# Fitting an antibody Fv to a tail fiber assembly protein

An aspartate places a negative charge right beside a hydrophobic patch on a largely helical face of the tail fiber assembly protein from Enterobacteriaceae. That face is the target here, and the binder is an antibody Fv. All structures and outcomes below are computed predictions, and none comes from an assay.

Target sequence: VLITQPGDYPADTTTKQPATPWDTWNGEAWVTDTERQRAAELEVARQQRQQRVKQAMASVDLINLKLRAGRSLKPEETAKLNAVLDYIDELNALDISTAPEISWPEAPLALAG

Starting Fv: VH: EVQLQQSGAELVRPGALVKLSCKASGFSVYSAIIHWVKQRPEQGLELIGWILSLFGLIIYDPKFQDKASITADTSSNTAYLQLSSLTSEDTAVYYCARQRLGYLAYWGQGTTLTVSS VL: DIKMTQSPSSMSASLGESVTITCKASRDIDDMLSWYQQKPWKSPKTLIYYNDNLLDGVPSRFSGSGSGQDYSLTISSLESDDTATYYCLQSSGIISTFGSGTKLELK

Co-folded model of the target and the binder:
Amino acid sequence: VLITQPGDYPADTTTKQPATPWDTWNGEAWVTDTERQRAAELEVARQQRQQRVKQAMASVDLINLKLRAGRSLKPEETAKLNAVLDYIDELNALDISTAPEISWPEAPLALAG
Amino acid sequence: EVQLQQSGAELVRPGALVKLSCKASGFSVYSAIIHWVKQRPEQGLELIGWILSLFGLIIYDPKFQDKASITADTSSNTAYLQLSSLTSEDTAVYYCARQRLGYLAYWGQGTTLTVSS
Amino acid sequence: DIKMTQSPSSMSASLGESVTITCKASRDIDDMLSWYQQKPWKSPKTLIYYNDNLLDGVPSRFSGSGSGQDYSLTISSLESDDTATYYCLQSSGIISTFGSGTKLELK
């Protein structure tokens, strides 16, 4: 029998294992700490959003550099910039409280390069 | 729906400072390009400058670089135009506008500024 | 600094006529030009972007044309609702510049 956590477990601890990383032994069974599970799911969702925003920003790094240098954008660059700005706006407006069940907006520019 | 709601009319004295506001709804000011436009009485439209907060970019027409200060506050979803050292030349209607695809797609209703001694 | 020369500064025309307003840029702006309509006491309204792309809700009697430095707005079959001042805007430079405007009145 493997005991995965130290602490207050009785000497005759069951051989059953926790079903999730957030389960704790109450003396009779493994029970899920739903508050901790919820917090972890929200944190994963925040990180996923942040990563999508970072990737979108990177896709327009050259456009940002051109704007800072006072240079003109081609029509296709202006269209890409607007699509990326709209995508970031959608990401930041998304209700992530529905984690882990999140419908992420489709990235408009990651596939087109 | 996209809206830009501008602050009310201002009557000020020469030499004063004024801060005009443009509250956005239906989109985030943080990831939008917001322009400020000046129109003197019976005159044409002049672009003052624009802001894109996401990139930390604020760009001015050189004519306004020592006159205007453009800012935005994401928490209130509001863009601002501050005008300093006011003269009669600053009497105008001031518009904010959101840029899309290289054009000014959405306009505020305008704020009338009167500088009178 | 891109200068926009708009002409004429004003014009009068009759219902049903066709009119043309022109804008000339001081350098090639690669179709990065938009057209606006402004009625008295109102904010400008966008009609056309990227030279010839008509916005939704804008009547098809409005059309844009041109290339390089020379651009035109044509209004066919004028209606009373078309009384306004019209402006072009170049967005090729980092800072955009408006034309001086064309005031259109019906006879």
């Amino acid at each position: 029998v493997l005991i995965t956590q130290p602490g207050d477990y009785p000497a005759d601890t069951t051989t059953k294992q926790p079903a999730t990383p957030w389960d704790t032994w109450n003396g009779e069974a493994w029970v899920t700490d739903t508050e901790r599970q919820r917090a972890a799911e929200l944190e994963v969702a925040r990180q996923q959003r942040q990563q999508r925003v970072k990737q979108a920003m990177a896709s327009v790094d050259l456009i940002n550099l051109k704007l800072r240098a006072g240079r003109s954008l081609k029509p296709e660059e202006t269209a890409k910039l607007n699509a990326v700005l709209d995508y970031i706006d959608e990401l930041n407006a998304l209700d992530i409280s529905t984690a882990p069940e999140i419908s992420w907006p489709e990235a408009p520019l990651a596939l087109a390069g | 729906e996209v809206q830009l709601q501008q602050s009310g009319a201002e009557l000020v004295r020469p030499g004063a400072l004024v801060k005009l506001s443009c509250k956005a709804s239906g989109f985030s000011v943080y990831s939008a390009i917001i322009h400020w436009v000046k129109q003197r009485p019976e005159q044409g439209l002049e672009l003052i400058g624009w802001i894109l907060s996401l990139f930390g970019l604020i760009i001015y027409d050189p004519k306004f670089q020592d006159k205007a200060s453009i800012t935005a506050d994401t928490s209130s979803n509001t863009a601002y135009l501050q005008l300093s050292s006011l003269t009669s030349e600053d009497t105008a209607v001031y518009y904010c506008a959101r840029q899309r695809l290289g054009y000014l797609a959405y306009w505020g209703q305008g704020t009338t500024l009167t500088v009178s001694s | 600094d891109i200068k926009m020369t708009q002409s004429p500064s004003s014009m009068s025309a009759s219902l049903g006529e066709s009119v043309t307003i022109t804008c000339k840029a001081s350098r090639d702006i690669d179709d990065m030009l938009s057209w606006y309509q402004q009625k008295p006491w109102k904010s400008p309204k966008t009609l056309i972007y990227y030279n010839d792309n008509l916005l939704d809700g804008v009547p098809s009697r409005f059309s844009g044309s041109g290339s390089g430095q020379d651009y035109s707005l044509t209004i066919s079959s004028l209606e009373s609702d078309d009384t306004a001042t019209y402006y072009c805007l170049q967005s090729s430079g980092i800072i955009s510049t408006f034309g001086s405007g064309t005031k259109l009145e019906l006879k």

Residues are numbered sequentially along each chain, without an antibody numbering scheme. In the starting model, heavy-chain L52, L54, F55 and L57 of CDR-H2 cover the patch, which includes target V60, L67, L81, L85 and I88. Heavy-chain R98 and R100 of CDR-H3 form salt bridges with the aspartate, target D86. Each mutant is built on and compared with the best design so far, called the reference.

## Heavy-chain R to E at position 100

This CDR-H3 mutation is predicted to render the Fv less potent at binding the target. The salt bridge to target D86 disappears, and the glutamate finds no lasting partner, although these contacts alone do not establish that charge is the cause. The reference is unchanged.

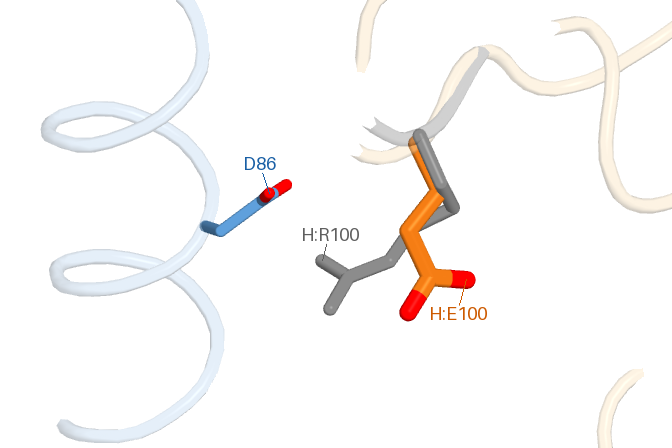
Heavy-chain R to E at position 100 is shown near target D86, with the old binder laid onto the new pose, the old side chain gray, the new one orange and the target blue. These views use one predicted model apiece and draw its polar contacts as dashes; only those that persist from model to model count as bonds in the text.

## Heavy-chain S to G at position 28 and L to Y at 52

With these mutations installed, the Fv is expected to prove a far inferior binder. In the reference, the backbone of heavy-chain S28 in CDR-H1 hydrogen-bonds to target D89, and heavy-chain L52 rests against target L85. The mutant cannot be placed reliably on the target. Tyrosine may crowd the patch, but the two effects are not separated, and neither mutation is kept.

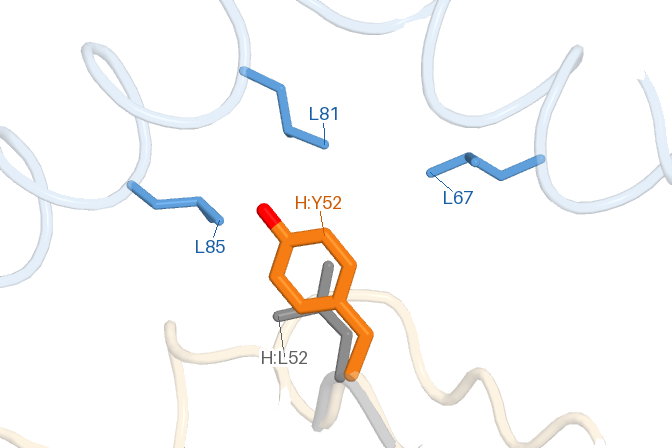
Heavy-chain L to Y at position 52 is laid onto the reference pose beside target L67, L81 and L85.

## Heavy-chain S to F at position 31, F to N at 55 and G to Q at 56; light-chain I to M at 94

The sequence containing these mutations is predicted to bind far more loosely. In the reference, heavy-chain S31 grazes target L85 and D89, heavy-chain G56 grazes target R68, and heavy-chain F55 spreads across the patch. Light-chain I94 in CDR-L3 lies against target L67 and G70. Trading an aromatic ring for a polar amide plausibly costs packing, but the mutant has no dependable pose to show which change matters. All four are discarded.

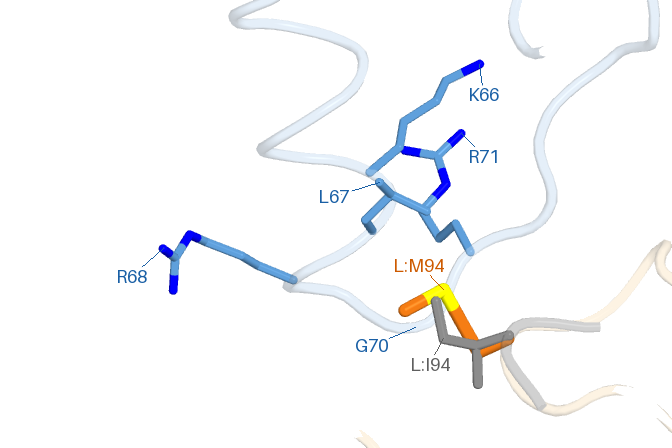
Light-chain I to M at position 94 is laid onto the reference pose near target L67, G70 and R71.

## Heavy-chain F to L at position 55

This mutant's predicted affinity for the target decreases. The phenylalanine contacts target M57, V60, N64, L67 and L81. Leucine preserves the backbone hydrogen bond to target R68 but packs only against V60 and N64. Hydrophobicity alone therefore seems insufficient, since the flat ring spans a surface that the smaller, branched side chain cannot. Phenylalanine stays.

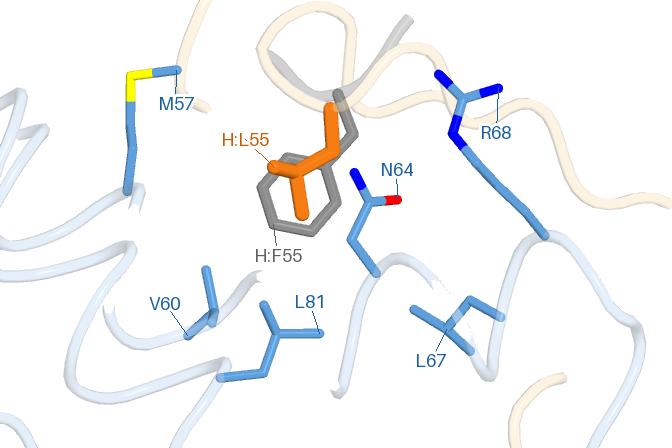
Heavy-chain F to L at position 55 is shown among target M57, V60, N64, L67, R68 and L81.

## Heavy-chain S to Y at position 28, S to R at 31, I to M at 33 and F to W at 55

The modelled interface of this mutant is likely worse than that of the reference. Heavy-chain Y28 loses the backbone hydrogen bond to target D89, and heavy-chain R31 only skims target L85, I88, D89 and N92. Heavy-chain M33 meets target L85 as isoleucine does. Heavy-chain W55, although larger than phenylalanine, gives up target M57 and L67. Either the lost bond or the lost packing could contribute, and the set is dropped.

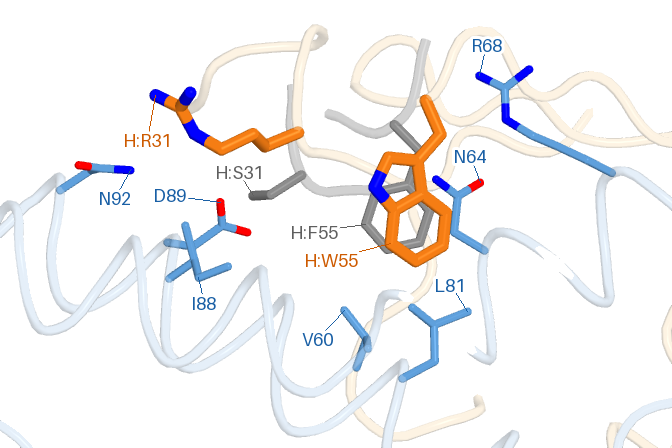
Heavy-chain F to W at position 55 and S to R at 31 appear with target V60, N64, L81, I88 and D89.

## Heavy-chain R to D at position 100

This mutation is predicted to render the Fv more potent at binding the target. Aspartate gives up the salt bridge to target D86 and merely brushes target N82, so the contacts do not explain the gain. The bridge appears dispensable, and because glutamate and aspartate have opposite effects, charge alone cannot account for this position. The mutant becomes the reference.

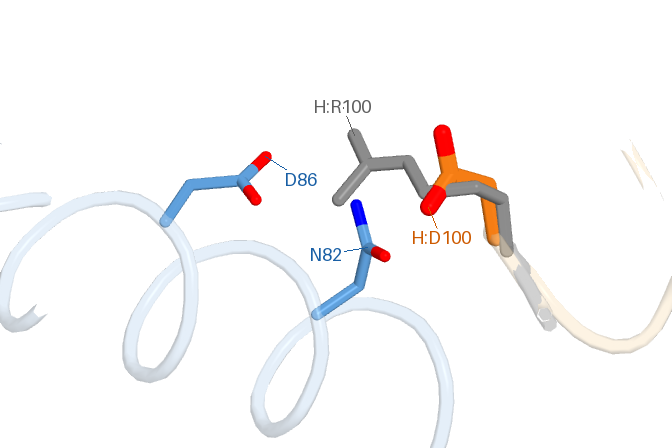
Heavy-chain R to D at position 100 is shown with target N82 and D86.

## Heavy-chain F to W at position 27; light-chain D to T at 30, G to A at 93 and I to F at 94

With these mutations in place, the Fv is expected to be a much poorer binder. In the reference, heavy-chain F27 lightly touches target D89, and light-chain G93 does the same to target S72. Light-chain D30 leans on target P75, and light-chain I94 on target L67 and G70. Added bulk in CDR-L3 may fit poorly against the target's loop, but the mutant's placement is too uncertain to tell. None is retained.

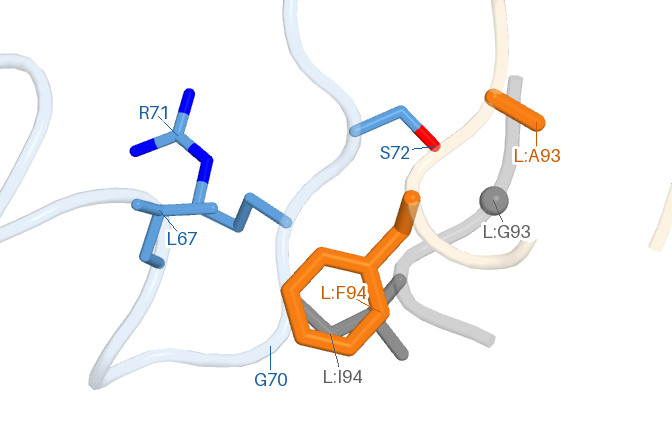
Light-chain I to F at position 94 and G to A at 93 appear with target L67, G70, R71 and S72.

## Heavy-chain Q to E at position 99, D to H at 100 and L to Y at 101; light-chain D to E at 30

The sequence containing these mutations is computed to bind more tightly. Heavy-chain H100 packs against target D86 and hydrogen-bonds to it, which the aspartate does not. Heavy-chain Y101 keeps leucine's packing on target A79 and N82 and its backbone bond to N82, while adding a hydrogen bond to the backbone of target A83.

Like their predecessors, heavy-chain E99 grazes target N82 and light-chain E30 rests on target P75. Elsewhere, light-chain R27 gains a hydrogen bond to target S72. Rings that can donate hydrogen bonds plausibly suit the polar stretch of helix facing CDR-H3, though no single mutation can be credited. All four enter the reference.

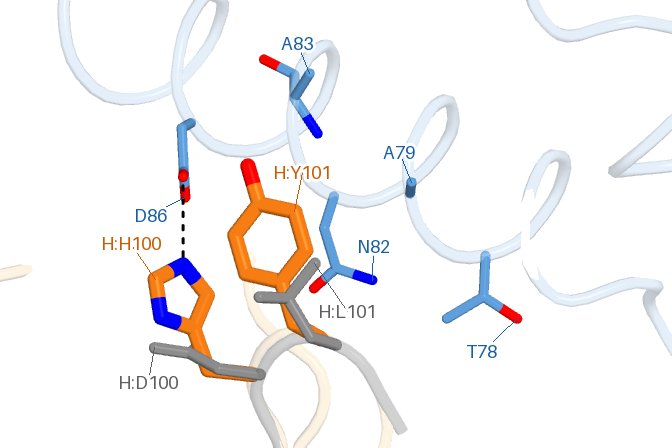
Heavy-chain L to Y at position 101 and D to H at 100 appear with target A79, N82, A83 and D86.

## Heavy-chain S to G at position 28; light-chain Y to P at 50

The modelled interface here is likely better than that of the reference. Heavy-chain G28 keeps the bond to target D89, which needs only the backbone. In CDR-L2, proline gives up tyrosine's faint contact with target T78. Hydrogen bonds from heavy-chain S31 to target D89 and from light-chain R27 to target S72 also vanish, as does the packing of light-chain E30 on target P75.

These losses leave the improvement unexplained. Both mutations are carried forward, and the tolerance of glycine suggests that heavy-chain Y52 is the likelier problem in their earlier pairing.

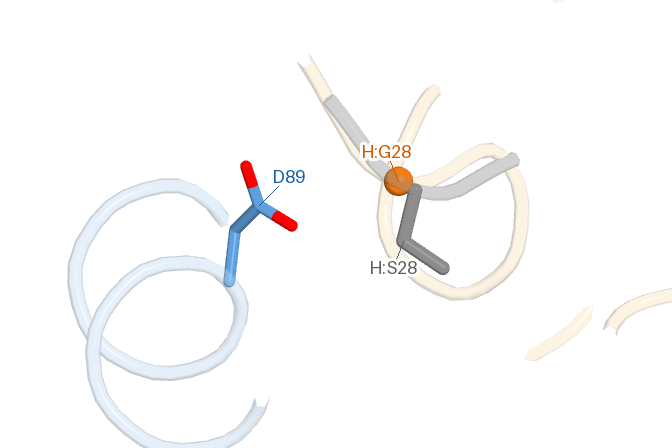
Heavy-chain S to G at position 28 is shown beside target D89.

## Heavy-chain Y to F at position 30

This mutant's predicted affinity is roughly maintained. Either ring in CDR-H1 makes only glancing contact with target N92, so the hydroxyl seems to contribute little. The reference keeps tyrosine.

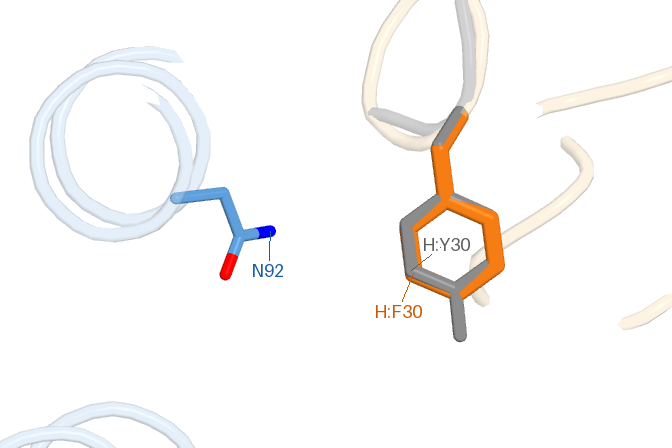
Heavy-chain Y to F at position 30 is shown beside target N92.

## Heavy-chain F to Y at position 27 and S to D at 31

This pair is predicted to make the Fv far less potent at binding. In the reference, heavy-chain F27 brushes target D89 and heavy-chain S31 sits against target I88. The mutant yields no trustworthy pose. A carboxylate may be unwelcome beside the target's nonpolar I88 and acidic D89, but the tyrosine could also be responsible. Both are discarded.

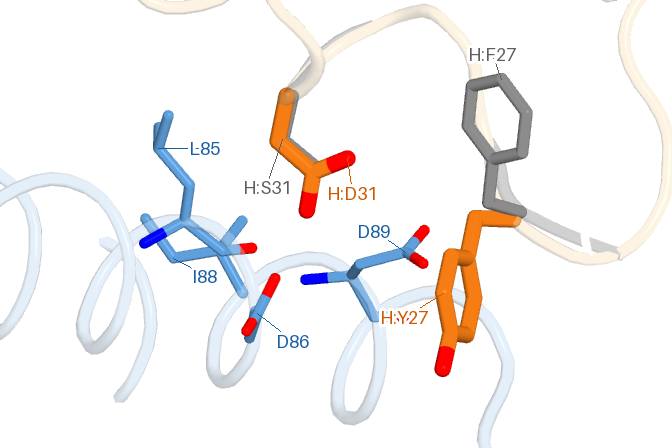
Heavy-chain S to D at position 31 and F to Y at 27 are laid onto the reference pose near target L85, D86, I88 and D89.

## Heavy-chain S to A at position 31 and A to S at 32

With these mutations installed, the Fv is expected to prove a roughly equivalent binder. Heavy-chain A31 retains serine's contact with target I88 and also packs against target D89, while neither residue at heavy-chain position 32 engages the target consistently. A small, uncharged side chain appears adequate at heavy-chain position 31. The reference stands.

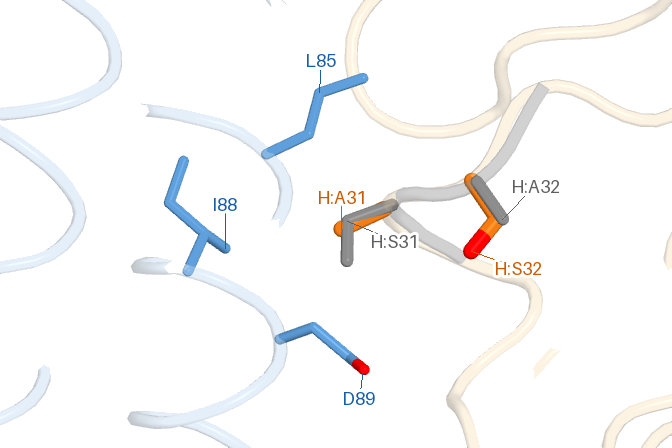
Heavy-chain S to A at position 31 and A to S at 32 appear with target L85, I88 and D89.

## Heavy-chain L to Y at position 57

The sequence containing this mutation is predicted to bind much more loosely. Tyrosine retains leucine's packing against target L67 and R68, adds packing against target N64, and hydrogen-bonds to that residue's side chain and backbone. However, heavy-chain W50 loses target L67, and heavy-chain F55 loses target L67 and L81. The new polar contacts seem to come at the expense of more valuable hydrophobic packing by the neighbors. Leucine stays.

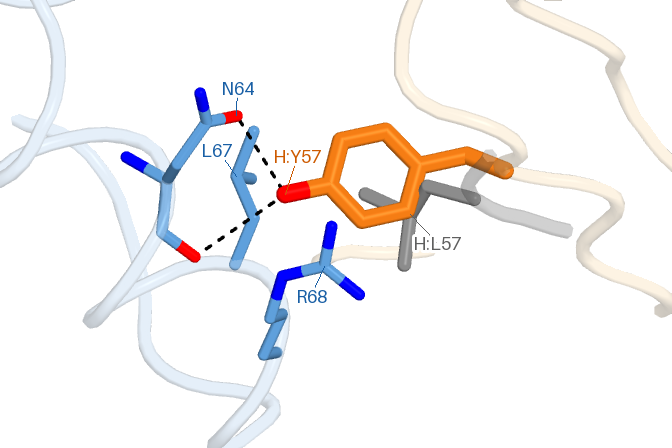
Heavy-chain L to Y at position 57 is shown with target N64, L67 and R68.

## Heavy-chain L to I at position 52, F to Y at 55, L to F at 57 and Y to F at 101

The computed interface of this mutant is likely far worse than that of the reference. Each mutation looks conservative, yet the CDR-H2 changes reshape the side chains covering target V60, L67, L81 and L85. Heavy-chain Y101 also loses its hydroxyl, which in the reference bonds to target D86 as well as the backbone of target A83. No reliable pose emerges to distinguish these effects, and the set is dropped.

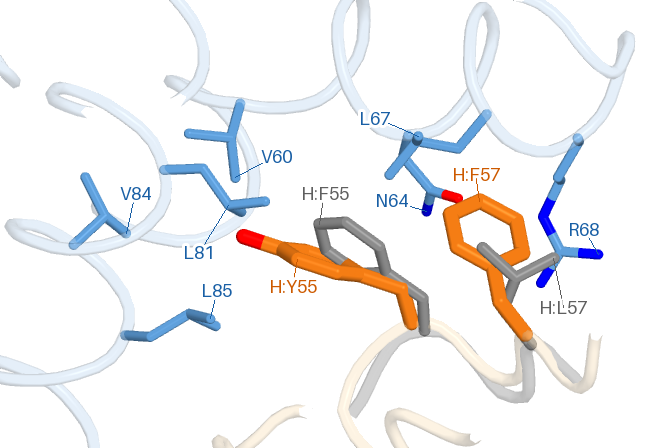
Heavy-chain F to Y at position 55 and L to F at 57 are laid onto the reference pose near target V60, N64, L67, R68 and L81.

## Heavy-chain L to V at position 52

This mutant's predicted affinity falls sharply. Leucine packs against target L85, whereas the valine mutant cannot be positioned with confidence. Valine is shorter and branches nearer the backbone, so it may fail to reach the same surface. A need for leucine's particular shape would also fit the mutants carrying tyrosine or isoleucine here. Leucine is retained.

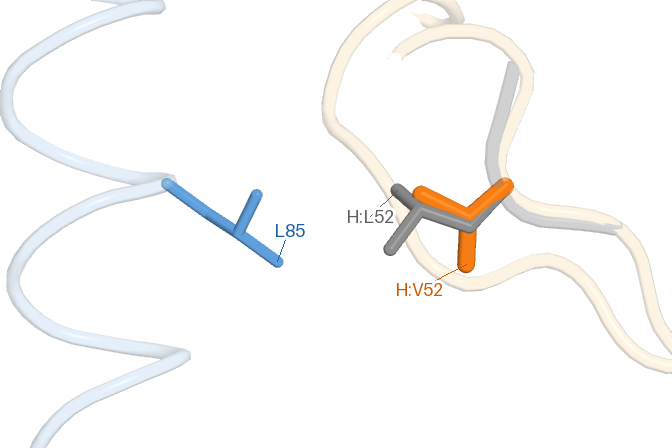
Heavy-chain L to V at position 52 is laid onto the reference pose beside target L85.

## The resulting design

The best design overall carries heavy-chain S to G at position 28, Q to E at 99, R to H at 100 and L to Y at 101, with light-chain D to E at 30 and Y to P at 50. It is predicted to bind far better than the starting Fv, and its interface is modelled with confidence.

Final Fv: VH: EVQLQQSGAELVRPGALVKLSCKASGFGVYSAIIHWVKQRPEQGLELIGWILSLFGLIIYDPKFQDKASITADTSSNTAYLQLSSLTSEDTAVYYCAREHYGYLAYWGQGTTLTVSS VL: DIKMTQSPSSMSASLGESVTITCKASRDIEDMLSWYQQKPWKSPKTLIYPNDNLLDGVPSRFSGSGSGQDYSLTISSLESDDTATYYCLQSSGIISTFGSGTKLELK

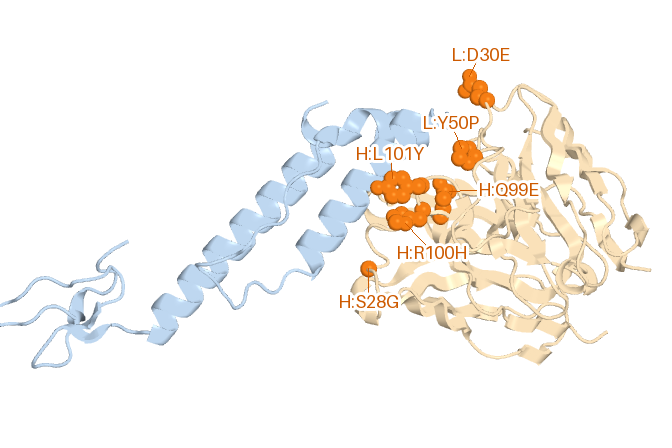
The final complex is shown with the target pale blue, the binder pale orange and the side chains that differ from the start as orange spheres.

## What this target wants from a binder

The predictions favor closely fitted hydrophobic side chains in CDR-H2. Single mutations support heavy-chain L52 against target L85, heavy-chain F55 across target V60, N64, L67 and L81, and heavy-chain L57 against target L67 and R68. Heavy-chain I33, W50 and L54 and light-chain I94 complete this cover, while light-chain M32 and S92 meet target P75 and S72, respectively.

Around target N82, A83 and D86, the favored arrangement combines the salt bridge from heavy-chain R98 with hydrogen-bonding rings at heavy-chain H100 and Y101, although the evidence for those rings comes from combined mutations. Near target I88 and D89, the models favor small residues, with glycine at heavy-chain position 28 and serine or alanine at 31.

The predictions disfavor shrinking heavy-chain L52 or F55 and placing glutamate at heavy-chain position 100. Less directly, they disfavor bulk or charge at heavy-chain position 31 and replacement of light-chain I94. They also weigh against gaining hydrogen bonds at the cost of neighboring hydrophobic packing, as tyrosine does at heavy-chain position 57.